# Reading a nanobody interface, substitution by substitution

The target is a CENP-V/GFA domain-containing protein from Sphingomonas.

Target sequence: MSGLTASCACGAVTVTVPRRPDYINDCNCSLCTKLGTTWVYYAPDELIVDETGLDSFVRSDLAEAFLRTFRCAHCGCVTHWRLIRPYDPPRAGVNAQLFEPGVLDGIEVRLVDGRSW

Starting nanobody, numbered sequentially: QVQLVESGGGLVQAGGSLKVSCAASGRPISDYKMAWFRQAPGKEREFVSGINGKGSTHYADSVKGRFTISRDNTKNTVSLQMDSLKPEDTAVYYCAAQAADLDGGDGPDWVAYWGQGTQVTVSS

A model of the two together, with the target as the first chain:
């Protein structure tokens, strides 16, 4: 199958998605900057990933958090997020930095001013 | 959960002014990026103006210089003052709240909560 795979640095966690994303979301907010993440989006059931044993967090600094963010328990790479509250349309995010160089070449990067939050 | 109720829509002549307001309940508006969107018949819902929890504002190019977004944290309201109105401003105006960690930009697909909308009609 011609899906795409993102991997953490140590290789213990992979996230497989069915196609190249429509765009990469590059947010300049404090969290995304400190984590070094950019994001690509899919329907929640399009992510193939074994979440057993992964670390995760919900932002305790937010009054109403919508996301649980996952990371490899061995090397610490942030891998993806899942919704923890209803949202329409539902989606999940994959850390675009975990794809090998070249895999996402040519995909539109959209700059998001998340720092204003 | 926050609930949003718009008011203040109506009929106004071109060149006139109108103010729409959004009353929020359930949570403080400072917890969200608050925005106004509008939808004209046969068109997609489009971003008009936003104000974040820190008070920073931004506007779609089509309304810059004519519209002013503001908020009142004491009344838990967001308002949009619309001056120099044009017939192309005719639309249903929606109050919107975006969550801090749903950070996909100003598109309608990133809105967590919508109001019911208020009609603004600008006659020639």
């Amino acid at each position: 199958m011609s899906g795409l795979t993102a991997s953490c640095a140590c290789g213990a966690v992979t996230v497989t998605v069915p196609r190249r994303p429509d765009y990469i979301n590059d947010c300049n907010c404090s969290l995304c900057t400190k984590l070094g993440t950019t994001w690509v989006y899919y329907a929640p059931d399009e992510l193939i990933v074994d979440e057993t044993g992964l670390d995760s967090f919900v932002r305790s600094d937010l009054a109403e958090a919508f996301l649980r963010t996952f990371r490899c328990a061995h090397c610490g790479c942030v891998t993806h997020w899942r919704l923890i509250r209803p949202y329409d349309p539902p989606r999940a995010g994959v850390n675009a930095q975990l794809f090998e160089p070249g895999v996402l070449d040519g995909i539109e990067v959209r700059l998001v001013d998340g720092r204003s939050w | 959960q926050v609930q949003l109720v718009e008011s203040g829509g109506g009929l106004v002549q071109a060149g006139g002014s109108l103010k729409v307001s959004c009353a929020a309940s359930g949570r403080p508006i400072s917890d969200y990026k608050m925005a106004w969107f509008r939808q004209a018949p046969g068109k997609e819902r489009e971003f008009v103006s936003g104000i974040n929890g820190k008070g920073s504002t931004h506007y779609a190019d089509s309304v810059k210089g004519r519209f002013t977004i503001s908020r009142d944290n004491t009344k838990n309201t967001v308002s949009l003052q619309m001056d120099s109105l044009k017939p192309e401003d005719t639309a249903v105006y929606y109050c919107a709240a975006q969550a801090a960690d749903l950070d996909g930009g100003d598109g309608p697909d990133w809105v967590a909560y919508w109001g019911q909308g208020t009609q603004v009609t600008v006659s020639s």

Every structure and every effect on binding here is computed, not measured.

## Trial 1: Gly53Tyr + Asp109Glu

Problem: The binder's Gly53, in CDR2, has no steady partner. Its CDR3 Asp109 touches target Pro89 and hydrogen-bonds through its backbone to target Tyr87 and Arg91. Would Gly53Tyr + Asp109Glu disrupt predicted binding?

Solution: No, predicted binding improves, and this design becomes the reference. Glu109 keeps both bonds and rests against target Arg91, while Tyr53 finds no steady partner. Glutamate's reach may help, but neither substitution is tested alone.

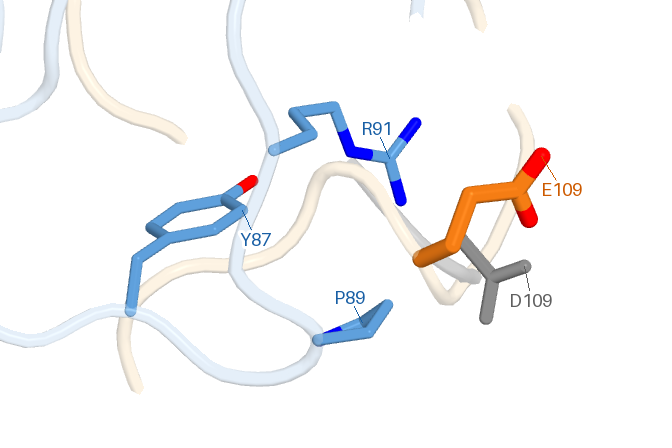
Asp109Glu (old side chain gray, new orange) with target Tyr87, Pro89 and Arg91 (blue). Each close-up shows one of several predicted models, with close polar atoms joined by dashes; the text counts only contacts that most of the models share.

## Trial 2: Asp31Ser + Asp103Glu

Problem: The binder's CDR1 Asp31 grazes target Ala63, and its CDR3 Asp103 touches target Cys27. Should Asp31Ser + Asp103Glu bind more weakly than the reference, or more strongly?

Solution: Probably neither; the predictions are roughly equal, so the reference stays. Ser31 hydrogen-bonds to the target backbone, and Glu103 to target Asn25, Tyr41 and Trp81. Contacts lost by binder Leu102 and Glu109 may offset these gains.

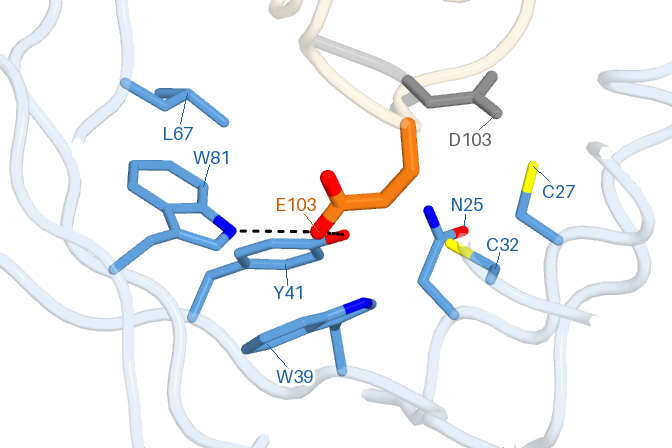
Asp103Glu with target Asn25, Cys27, Tyr41 and Trp81.

## Trial 3: Ala99Pro + Asp103Pro

Problem: In CDR3, Ala99 meets target Phe66 and Asp103 meets target Cys27. Should we expect Ala99Pro + Asp103Pro to bind worse?

Solution: No, it is predicted to match the reference, which stays. Pro99 still meets Phe66, and Pro103 touches target Tyr41. The loop apparently tolerates rigid residues here.

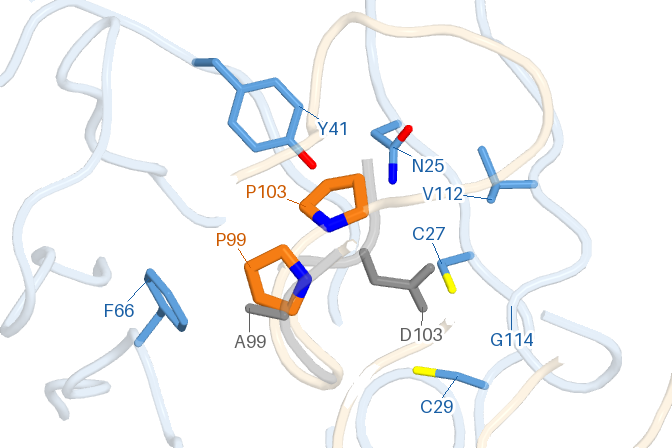
Ala99Pro + Asp103Pro with target Cys27, Tyr41 and Phe66.

## Trial 4: Asp31Asn + Asp101Phe

Problem: Binder Asp31 grazes target Ala63. CDR3's Asp101 nestles among target Leu62, Ala65, Phe66 and Leu67, hydrogen-bonding to the backbone of the last two. Is predicted binding lower or higher after Asp31Asn + Asp101Phe?

Solution: Far lower, and the pair is dropped. No reliable pose emerges. A plausible cause is that phenylalanine cannot accept backbone hydrogen bonds as a carboxylate does.

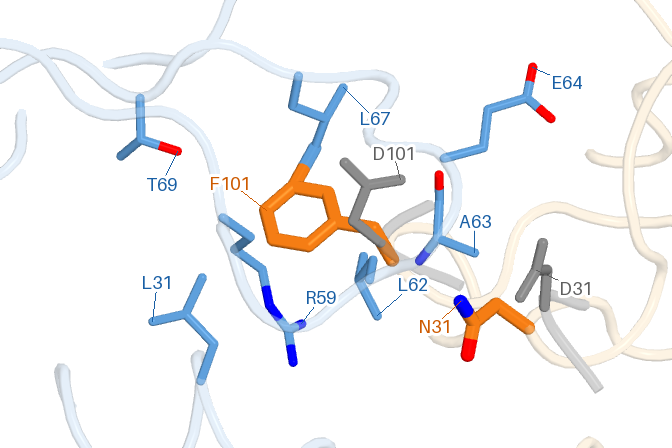
Asp31Asn + Asp101Phe with target Leu62, Ala63, Glu64 and Leu67.

## Trial 5: Asp31Gly + Tyr113Ala

Problem: Binder Asp31 skims target Ala63, while CDR3's Tyr113 hydrogen-bonds to target Glu64 and lies against target Phe66. Does Asp31Gly + Tyr113Ala make the modelled association less stable?

Solution: Yes, so the reference stays. Gly31 scarcely reaches the target, and Ala113 makes no lasting contact. Losing the ring against Phe66 may contribute.

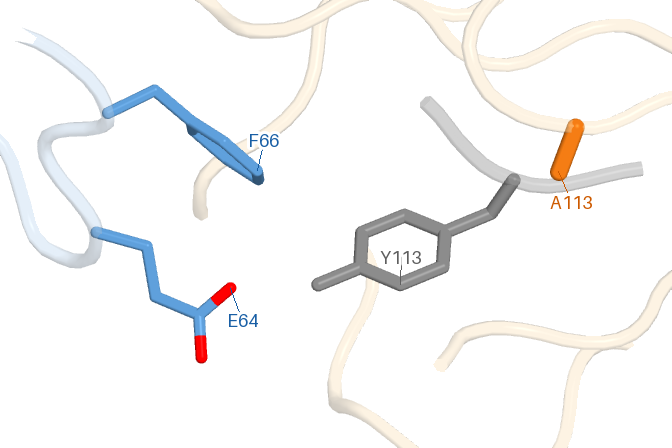
Tyr113Ala with target Glu64 and Phe66.

## Trial 6: Leu102Phe + Gly104Ile

Problem: CDR3's Leu102 sits among target Phe66, Leu67, Trp81, Leu83 and Tyr87; binder Gly104 skims target Asn25, Tyr41 and Val112. Would Leu102Phe + Gly104Ile disrupt binding?

Solution: Yes, predicted binding weakens, and neither is kept. Phe102 retains leucine's partners, and Ile104 makes only glancing contacts. Crowding is possible, but the contacts offer no clear explanation.

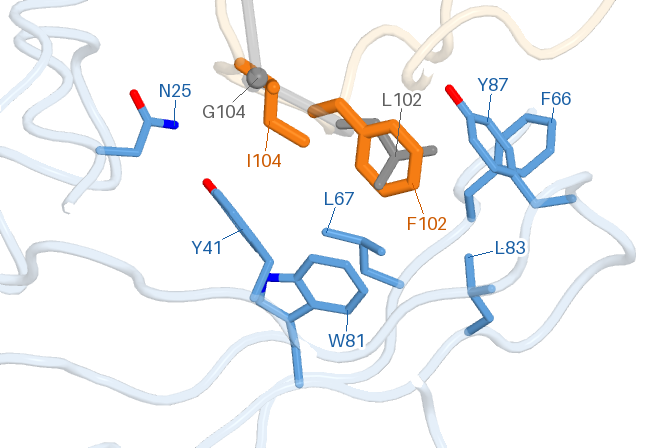
Leu102Phe + Gly104Ile with target Tyr41, Phe66, Trp81 and Tyr87.

## Trial 7: Ala100Lys + Val111Tyr

Problem: In CDR3, Ala100 touches target Leu62, and Val111's backbone bonds to target Tyr87. Would Ala100Lys + Val111Tyr bind more weakly or more strongly?

Solution: More weakly, by prediction, so the reference stays. Lys100 still touches Leu62, but Tyr111 and binder Glu109 lose their bonds to Tyr87. The larger side chains may unsettle the loop.

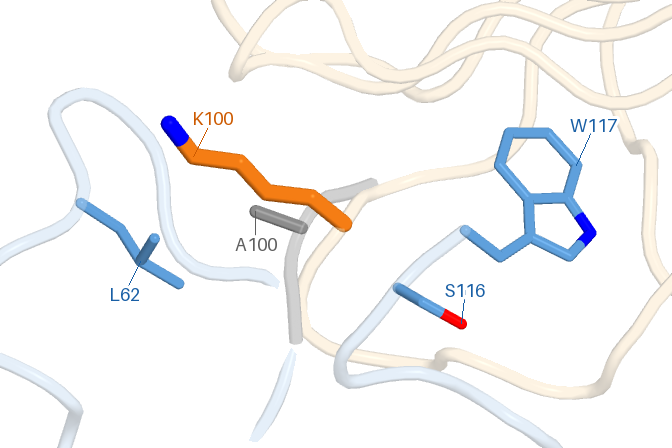
Ala100Lys with target Leu62, Ser116 and Trp117.

## Trial 8: Asp101Ser + Gly104Ala

Problem: Binder Asp101 holds the target backbone at Phe66 and Leu67, while binder Gly104 hardly engages. Should Asp101Ser + Gly104Ala bind worse than the reference?

Solution: Yes, far worse in the prediction, and the pair is discarded. The binder cannot be placed reliably. Both large and small replacements now accompany steep losses, suggesting that Asp101's carboxylate matters, though neither comes alone.

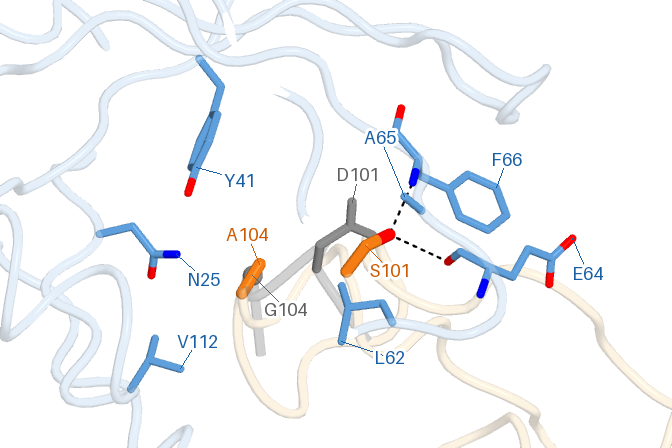
Asp101Ser + Gly104Ala with target Tyr41, Leu62, Ala65 and Phe66.

## Trial 9: Ala112Trp + Tyr113Val

Problem: CDR3's Ala112 touches target Phe66 and Tyr87; its neighbour Tyr113 engages target Glu64 and Phe66. Is predicted binding lower or higher after Ala112Trp + Tyr113Val?

Solution: Lower, so the reference stays. The pose shifts, with Trp112 against target Trp117 and Val113 just brushing Tyr87. Both positions leave Phe66, which may explain the cost.

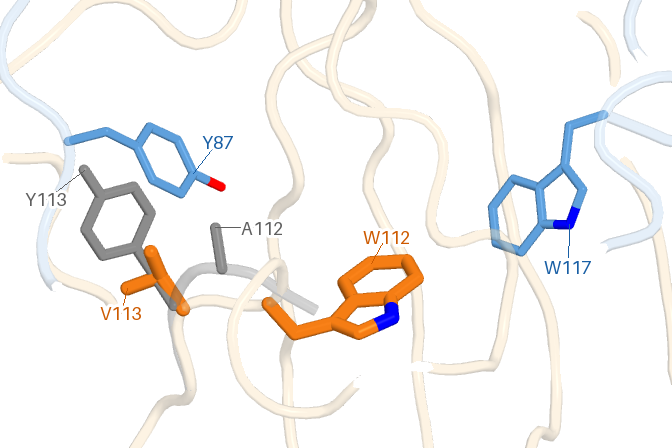
Ala112Trp + Tyr113Val with target Tyr87 and Trp117, the old binder overlaid on the new pose.

## Trial 10: Tyr32Lys + Glu109His

Problem: CDR1's Tyr32 hydrogen-bonds to target Glu64, and binder Glu109's backbone to target Tyr87 and Arg91. Does Tyr32Lys + Glu109His make the modelled association less stable?

Solution: Yes, and neither is kept. Lys32 forms a salt bridge with Glu64, but His109 loses Arg91. The new charge pair may not repay that loss.

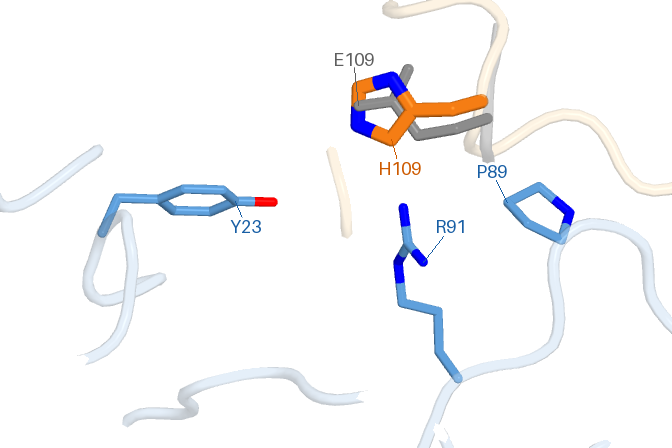
Glu109His with target Tyr23, Pro89 and Arg91.

## Trial 11: Gly107Asp + Val111Phe

Problem: In CDR3, Gly107 has no steady partner, and Val111's backbone bonds to target Tyr87. Would Gly107Asp + Val111Phe disrupt binding?

Solution: No, predicted binding improves, and this becomes the reference. In a shifted pose, Asp107 forms a salt bridge with target Arg110, and Phe111 lies against target Trp117. Charge pairing, aromatic packing or the shift itself could be responsible.

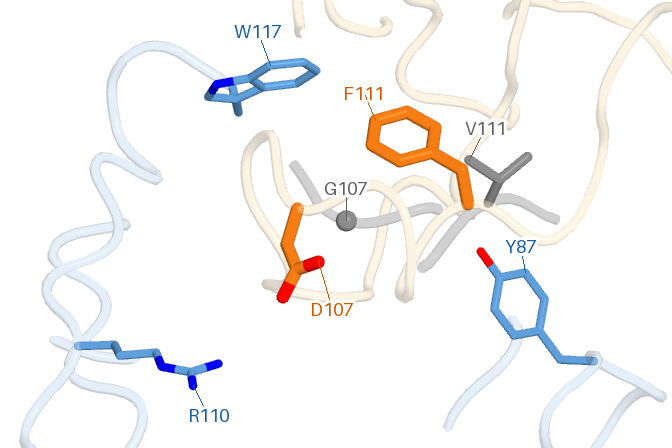
Gly107Asp + Val111Phe with target Tyr87, Arg110 and Trp117.

## Trial 12: Asn52Phe

Problem: CDR2's Asn52 touches target Trp117 and hydrogen-bonds to its backbone. Would Asn52Phe bind more weakly or more strongly?

Solution: Probably neither; predicted binding is similar, and the reference stays. Phe52 still touches Trp117, its ring perhaps compensating for the missing bond. Binder Asp107's salt bridge disappears without evident cost.

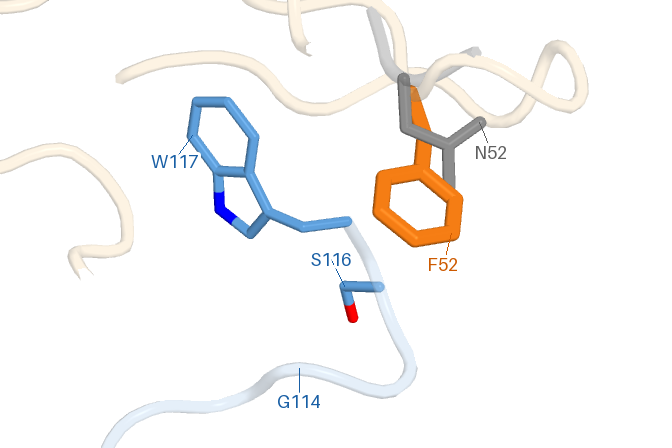
Asn52Phe with target Gly114, Ser116 and Trp117.

## Trial 13: Tyr32Phe + Glu109Leu

Problem: Binder Tyr32 now rests on target Phe66, and binder Glu109's backbone bonds to target Arg91. Should we expect Tyr32Phe + Glu109Leu to bind worse?

Solution: No, it is predicted to be about level with the reference, which stays. Both contacts survive, presumably because neither needs the hydroxyl or carboxylate removed.

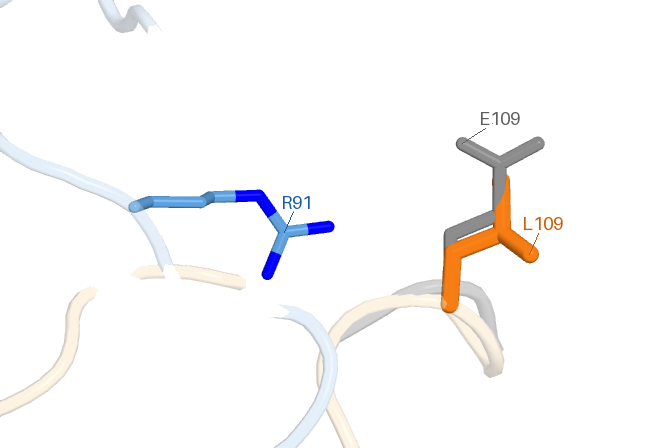
Glu109Leu with target Arg91.

## Trial 14: Tyr53Glu

Problem: Binder Tyr53 now hydrogen-bonds to target Arg59 and Asp61 and touches target Leu62. Is predicted binding lower or higher after Tyr53Glu?

Solution: Higher, and this becomes the reference. Glu53 forms a salt bridge with Arg59, while binder Asp31 gains hydrogen bonds to the target backbone. Together these likely outweigh repulsion from Asp61 and the loss of binder Asp107's salt bridge.

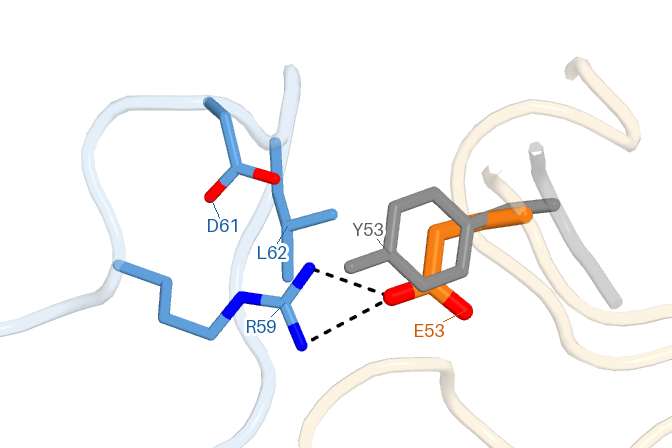
Tyr53Glu with target Arg59, Asp61 and Leu62.

## Trial 15: Asp31Phe + Ala35Leu

Problem: In CDR1, Asp31 now bonds to the backbone of target Ala63 and Glu64, and Ala35 grazes target Trp117. Does Asp31Phe + Ala35Leu make the modelled association less stable?

Solution: Yes, much less, so the reference stays. Phe31 leans on Ala63 and Glu64, and Leu35 on Trp117. This packing apparently cannot replace Asp31's bonds and binder Glu53's salt bridge, which also vanishes.

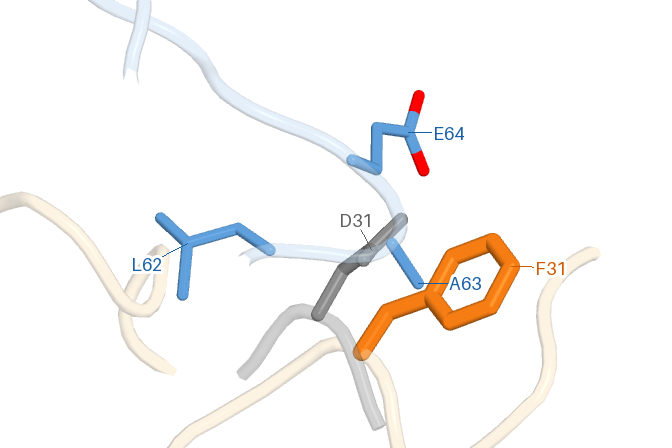
Asp31Phe with target Leu62, Ala63 and Glu64.

## Trial 16: Asp31Ala + Phe111Arg

Problem: Binder Asp31 holds that same backbone, and binder Phe111 lies against target Trp117. Would Asp31Ala + Phe111Arg disrupt binding?

Solution: Yes, predicted binding falls sharply, and neither is kept. Ala31 touches target Glu64 without hydrogen bonding, and Arg111 hardly reaches Trp117. Either loss could contribute.

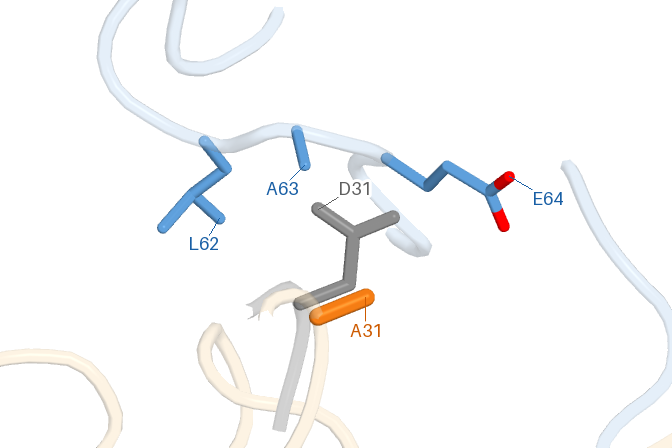
Asp31Ala with target Leu62, Ala63 and Glu64.

## What the target wants

The best design, from trial 14, carries Gly53Glu + Gly107Asp + Asp109Glu + Val111Phe. It is predicted to bind far better than the start, with a confidently modelled interface.

Final sequence: QVQLVESGGGLVQAGGSLKVSCAASGRPISDYKMAWFRQAPGKEREFVSGINEKGSTHYADSVKGRFTISRDNTKNTVSLQMDSLKPEDTAVYYCAAQAADLDGGDDPEWFAYWGQGTQVTVSS

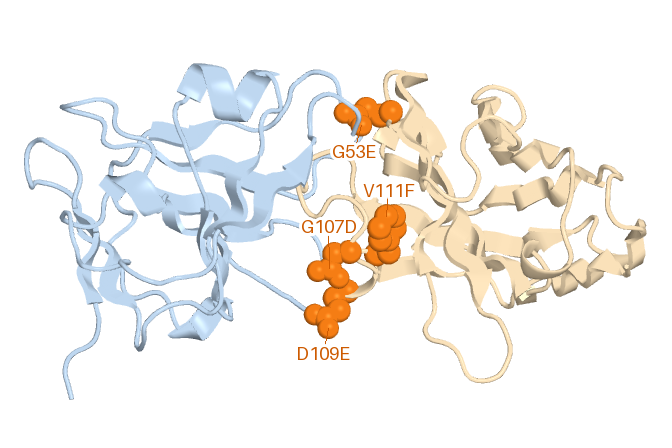
The final complex, target pale blue and binder pale orange, with side chains that differ from the start as orange spheres.

The predictions favor well-placed carboxylates on the binder. Asp101 and, in the final pose, Asp31 hydrogen-bond to the target backbone between Ala63 and Leu67. Binder Glu53, the only gain isolated by a single substitution, pairs with target Arg59. Binder Asp107's salt bridge appears dispensable.

They also favor nonpolar packing: binder Leu102 against target Leu67, Trp81 and Tyr87, binder Phe111 against target Trp117, and an aromatic residue at binder position 32 against target Phe66. The binder's small Ala112 and aromatic Tyr113 meet target Tyr87. Binder position 52 accepts phenylalanine, and 109 accepts leucine, which preserves the backbone bond to target Arg91.

On the binder, the predictions discourage replacing Asp101 or an engaged Asp31, shrinking Tyr113, putting arginine at 111, and enlarging 102 and 104 together, although each warning rests on paired substitutions.